Scientist: This site on heat shock cognate 70 is a long helical surface where acidic and basic side chains mingle with small nonpolar patches. How does a minibinder cover those patches while satisfying the charges around them?

The target is: MVSEAEKYKNEDEAQKQRIGAKNALESYAYNMKSTMEDDKMKNKVSEDARKTVIDKCAEAVDWLDKNQTAEKDEFEYQHKKLEKVCQPIITKLYQAGGTPEGGMPSGMPGGGMPVGFAGTT

The 88-residue starting binder is: SNSSSEKKKKKIARKLLPILPKIMEKLYNLLDEIDEEIEELKEADGDDPAARARARRLRQRAVNKAIYIRQILVIIPQLQIRLILLII

The predicted pose of the binder on its target:
Amino acid sequence: MVSEAEKYKNEDEAQKQRIGAKNALESYAYNMKSTMEDDKMKNKVSEDARKTVIDKCAEAVDWLDKNQTAEKDEFEYQHKKLEKVCQPIITKLYQAGGTPEGGMPSGMPGGGMPVGFAGTT
Amino acid sequence: SNSSSEKKKKKIARKLLPILPKIMEKLYNLLDEIDEEIEELKEADGDDPAARARARRLRQRAVNKAIYIRQILVIIPQLQIRLILLII
Repeated sequence: MVSEAEKYKNEDEAQKQRIGAKNALESYAYNMKSTMEDDKMKNKVSEDARKTVIDKCAEAVDWLDKNQTAEKDEFEYQHKKLEKVCQPIITKLYQAGGTPEGGMPSGMPGGGMPVGFAGTT
Repeated sequence: SNSSSEKKKKKIARKLLPILPKIMEKLYNLLDEIDEEIEELKEADGDDPAARARARRLRQRAVNKAIYIRQILVIIPQLQIRLILLII
């Protein structure tokens, strides 16, 4: 048997968890979209990969706008789904320093990489 | 050599970046486990007042952990982006 006070507390806990999951998805989608729109990314990521991330993040934001009453599990499903699209592309960014053009930060010999550090010693 | 506080920061960032998605995956797995525990503790209400009180306390602790983990999940993508911008 659950008292009225316990029912209210259970609903509050669920709402806090729901808002937390919503905020996590929203933060990820906006930050990732903004990152890929940054001019510094235009020379680091293929246009196809950059467009994919921007489009998928925009889809997630649109989904958020249309599903403001979704439950915690749905927000987390959408977040995991978006991560699975974006993370491999992001991984290539810092591993691409070790591809044919990279190597200075990853230690690979090569040419033509963006160098953002002093490069001395 | 260390012009090169910057050079060390970039080296550390490159080592951390592949770890962050793995941490997020582990945190989501942990959330799934905690959510399951919370639901099981809601069902453990029986007629025994002491058992109900214990289940409420355990559920409250599990909910607090879940809230904390979701706060970390907000922070990790922000860190990821800052590290990427540092090395590009």

Colleague: It uses two helices. The structures and binding outcomes we discuss are all computed, not measured. Each mutant is compared with the parent sequence, the best design so far.

Scientist: If the binder carries N2D/D45N, does binding get stronger?

Colleague: No, predicted binding stays about the same. Both are loop positions with no lasting target contact before or after.

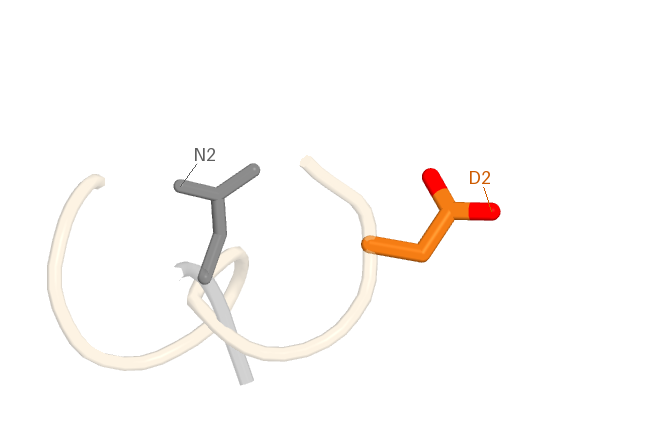
N2D, with the old binder overlaid on the new pose, the old side chain gray and the new orange; target residues, blue elsewhere, are too distant to appear. The close-ups each come from a single predicted structure, whose polar contacts are dashed; the text follows the consensus of the predictions, so the two can differ.

Scientist: Is binding preserved in P21I/Q78S?

Colleague: Yes, essentially, in the prediction. On helix 1, isoleucine rests against target Q87 as proline does. On helix 2, position 78 only grazes the target with either side chain.

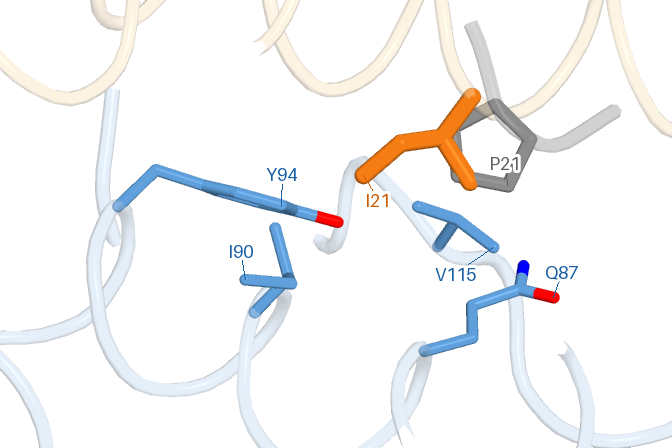
P21I with target Q87, I90, Y94 and V115.

Scientist: How does V63H/V74A alter recognition?

Colleague: Predicted recognition worsens. On helix 2, H63 adds a backbone hydrogen bond with target Q17, but the smaller A74 loses target N23. The pose shifts, and binder D32 loses its salt bridge to target K80. Either mutation could be responsible.

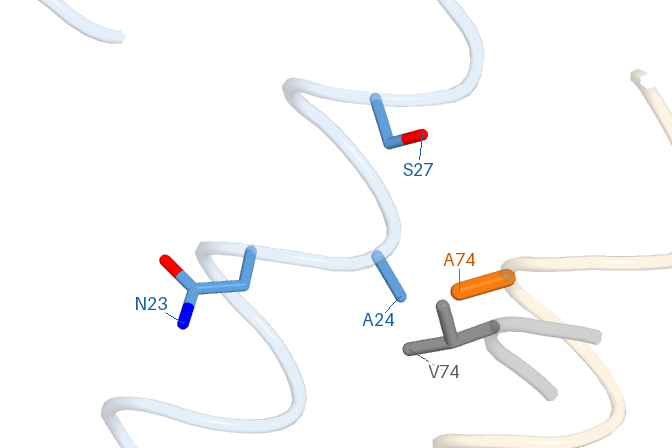
V74A with target N23, A24 and S27.

Scientist: What happens to affinity with R59A/Q60F?

Colleague: Computed affinity holds steady. Removing R59 from helix 2 costs a hydrogen bond to target N10 and a salt bridge to E13. F60 settles against target K9 and E13, which may compensate.

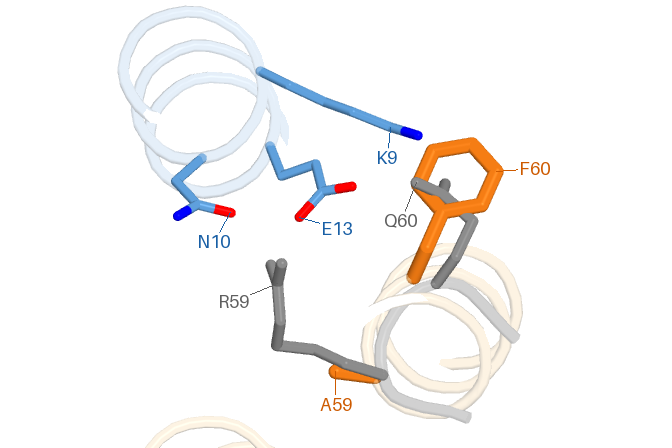
R59A/Q60F with target K9, N10 and E13.

Scientist: Does L17Y/I88M reduce affinity?

Colleague: Yes, predicted affinity drops sharply. Position 17 on helix 1 still touches target Y94 but loses its backbone hydrogen bond there. At the binder's tail, M88 keeps target K44 but loses K40 and M41. This end may be sensitive to side-chain shape.

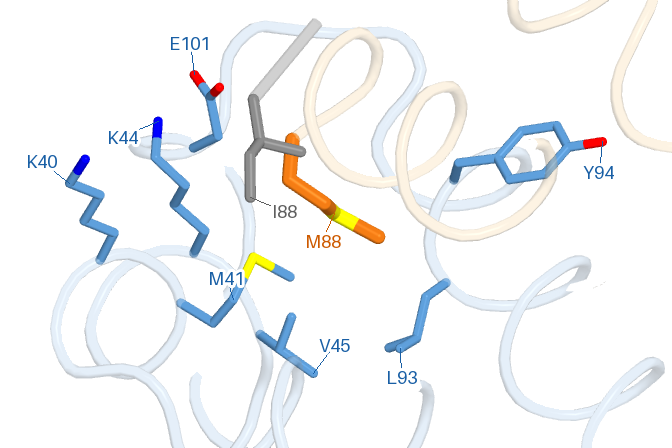
I88M with nearby target residues, including K40, M41, K44 and Y94.

Scientist: Would L17K/R70K strengthen binding?

Colleague: No, it is predicted to weaken greatly, and no reliable pose emerges. In the parent sequence, L17 meets target Y94, while R70 on helix 2 hydrogen-bonds to target Q17 and pairs with E76. Charging a nonpolar contact or losing arginine's branched tip could each hurt.

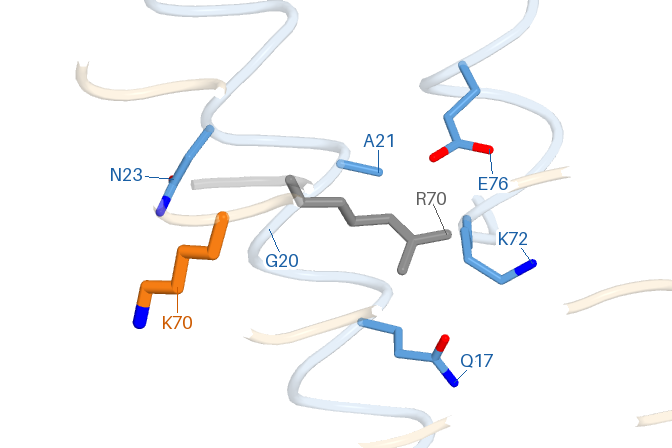
R70K overlaid on the earlier pose, with target Q17, G20, A21, N23, K72 and E76.

Scientist: Does binding hold up in S3N/P21V?

Colleague: No, modelled binding is reduced. Position 3 on helix 1 makes no stable contact, and V21 keeps target Q87. The pose shifts and binder I84 leaves target I90, but the local contacts don't explain why this fares worse than the mutant containing I21.

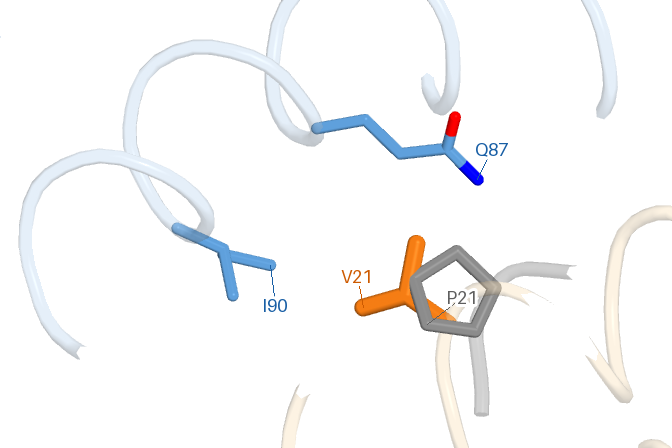
P21V with target Q87 and I90.

Scientist: What does S1G/P18G do to recognition?

Colleague: Predicted recognition is about unchanged. Position 1 stays off the interface, and G18 on helix 1 only brushes target Y94, suggesting that proline's closer contact is dispensable.

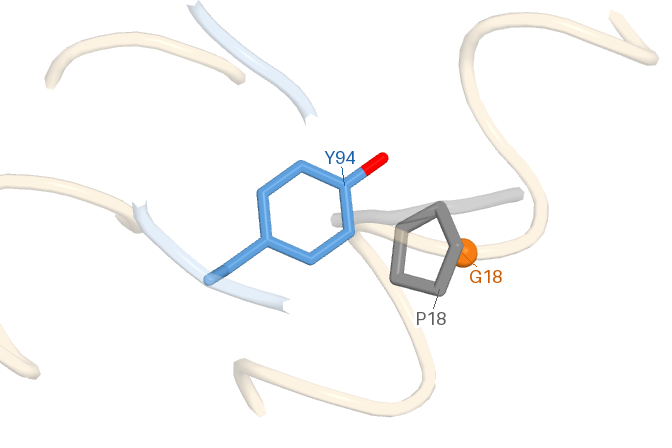
P18G with target Y94.

Scientist: How does affinity respond to R14T/R70E?

Colleague: Computed affinity falls. Position 14 on helix 1 has no lasting contact either way. E70 pairs with target K72, but faces the like charge of E76 and loses arginine's contacts with Q17, G20 and A21. That trade probably explains the decline.

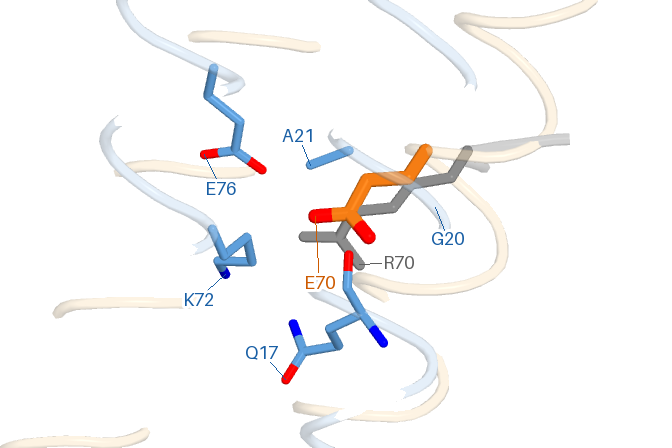
R70E with target Q17, G20, A21, K72 and E76.

Scientist: Does R14K/M24R lower affinity?

Colleague: No, predicted affinity rises greatly, and this becomes the parent sequence. K14 has no stable contact. On helix 1, position 24 moves from target E83 to Q87, and binder Y28 switches its hydrogen bond from target H79 to E83. Arginine plausibly suits this polar, acidic patch better than methionine, though the two mutations aren't separated.

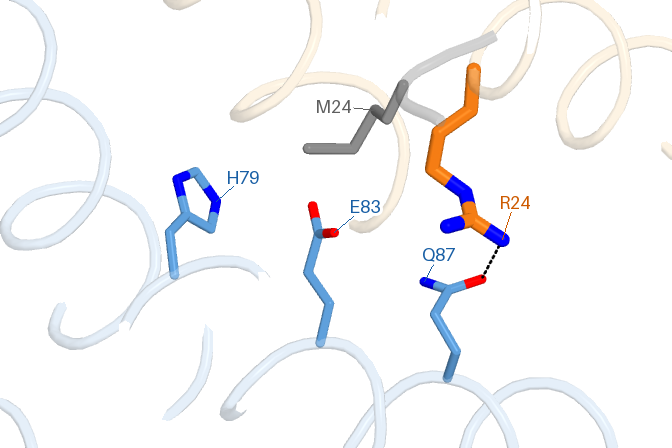
M24R with target H79, E83 and Q87.

Scientist: If the binder now carries R24M/R70K, is binding stronger?

Colleague: No, it is expected to be much weaker, with a different pose. M24 still touches target Q87 but lacks the charge. K70 keeps the salt bridge to target E76 while losing Q17, A21 and A24. Charge alone may be insufficient at 70, although reverting 24 could also account for the loss.

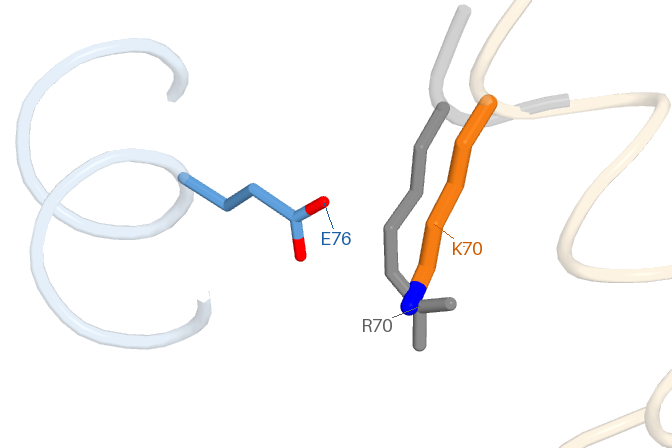
R70K with target E76, the old binder overlaid on the new pose.

Scientist: Is binding preserved in R24L/L85Y?

Colleague: No, predicted binding is reduced. L24 lies against target E83 instead of Q87, offering that acid no countercharge. On helix 2, Y85 trades leucine's contacts with target M41 and K44 for packing and a hydrogen bond at D38. Either exchange may be costly.

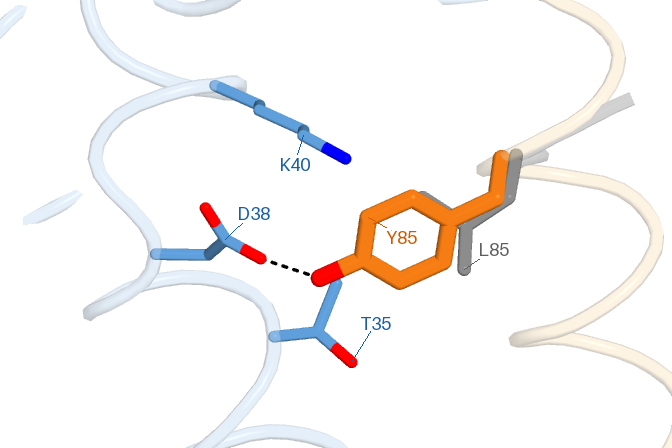
L85Y with target T35, D38 and K40, the old binder overlaid on the new pose.

Scientist: How does Q60S/R70Y change recognition?

Colleague: Modelled recognition improves, making this the parent sequence. S60 hydrogen-bonds to target E13, which glutamine only skims. Y70 spreads across target Q17, G20, A21, K72 and E76, with a hydrogen bond replacing the E76 salt bridge. A neutral ring may cover these residues without repelling K72, but either mutation could supply the gain.

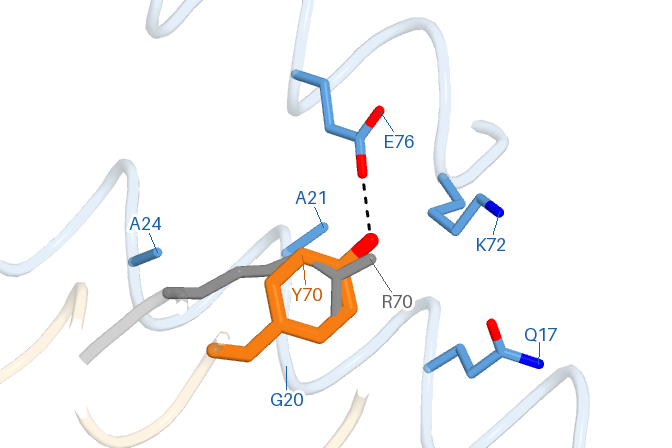
R70Y with target Q17, G20, A21, A24, K72 and E76.

Scientist: What happens to affinity when P77S/Q78K is introduced?

Colleague: It holds steady in the prediction. On helix 2, S77 keeps proline's contacts with target S27 and Y28, though not N31, and position 78 remains peripheral.

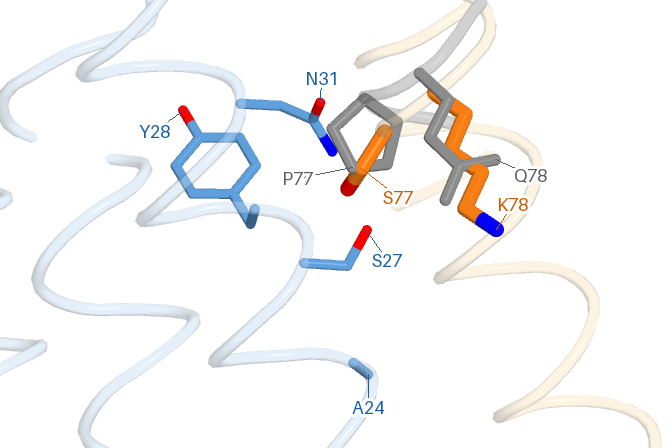
P77S/Q78K with target A24, S27, Y28 and N31.

Scientist: Does P21V/Y28S reduce affinity?

Colleague: Yes, computed affinity falls steeply, with no dependable pose. In the parent sequence, P21 touches target Q87, while binder Y28 lies against target H79 and K80 and hydrogen-bonds to H79. Serine is probably too short to substitute, but P21V also appears in an earlier mutant that fares worse.

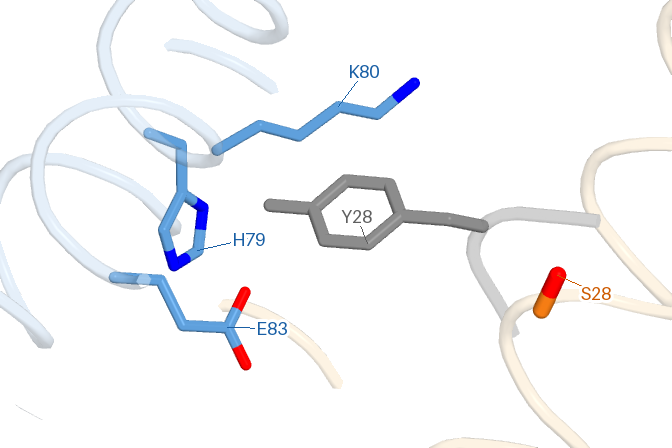
Y28S overlaid on the earlier pose, with target H79, K80 and E83.

Scientist: Would V74H/P77H make binding stronger?

Colleague: No, predicted binding is far weaker. H74 keeps target N23 but loses A24 and S27, including a backbone hydrogen bond. H77 gains target A24 and a hydrogen bond to H79 while losing S27 and N31. Two rings may be too bulky where the helices meet closely.

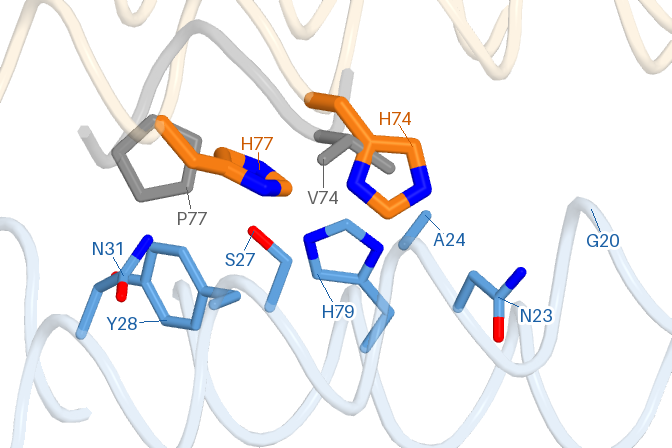
V74H/P77H with target G20, N23, A24, S27, Y28, N31 and H79.

Scientist: Which design comes out best overall?

Colleague: The one carrying R14K/M24R/Q60S/R70Y, predicted to bind far better than the start, with a confidently modelled interface.

Its sequence is: SNSSSEKKKKKIAKKLLPILPKIREKLYNLLDEIDEEIEELKEADGDDPAARARARRLRSRAVNKAIYIYQILVIIPQLQIRLILLII

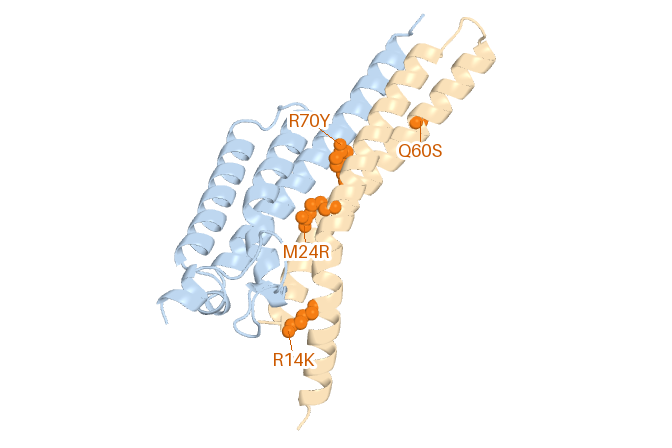
The final complex, target pale blue and binder pale orange, with side chains that differ from the start as orange spheres.

Scientist: So what does this target want from a binder?

Colleague: The predictions favor side chains that both pack and make polar bonds, though paired mutations leave individual credit uncertain. On helix 1, that means R24, which in the final model pairs with target E83 and hydrogen-bonds to Q87, and binder Y28 against target H79 and K80. On helix 2, it means Y70 over target G20 and A21, reaching E76, and a small hydrogen-bonding residue at 60 facing target E13.

They also favor keeping binder L17 against target Y94, binder L85 and I88 near target M41 and K44, and compact residues at binder 74 and 77, such as valine and proline. Binder positions 18, 59 and 78 appear more tolerant. The choices to avoid, judging by the mutants containing them, are lysine or glutamate at 70, a nonpolar residue at 24, valine at 21, serine at 28, and histidines together at 74 and 77.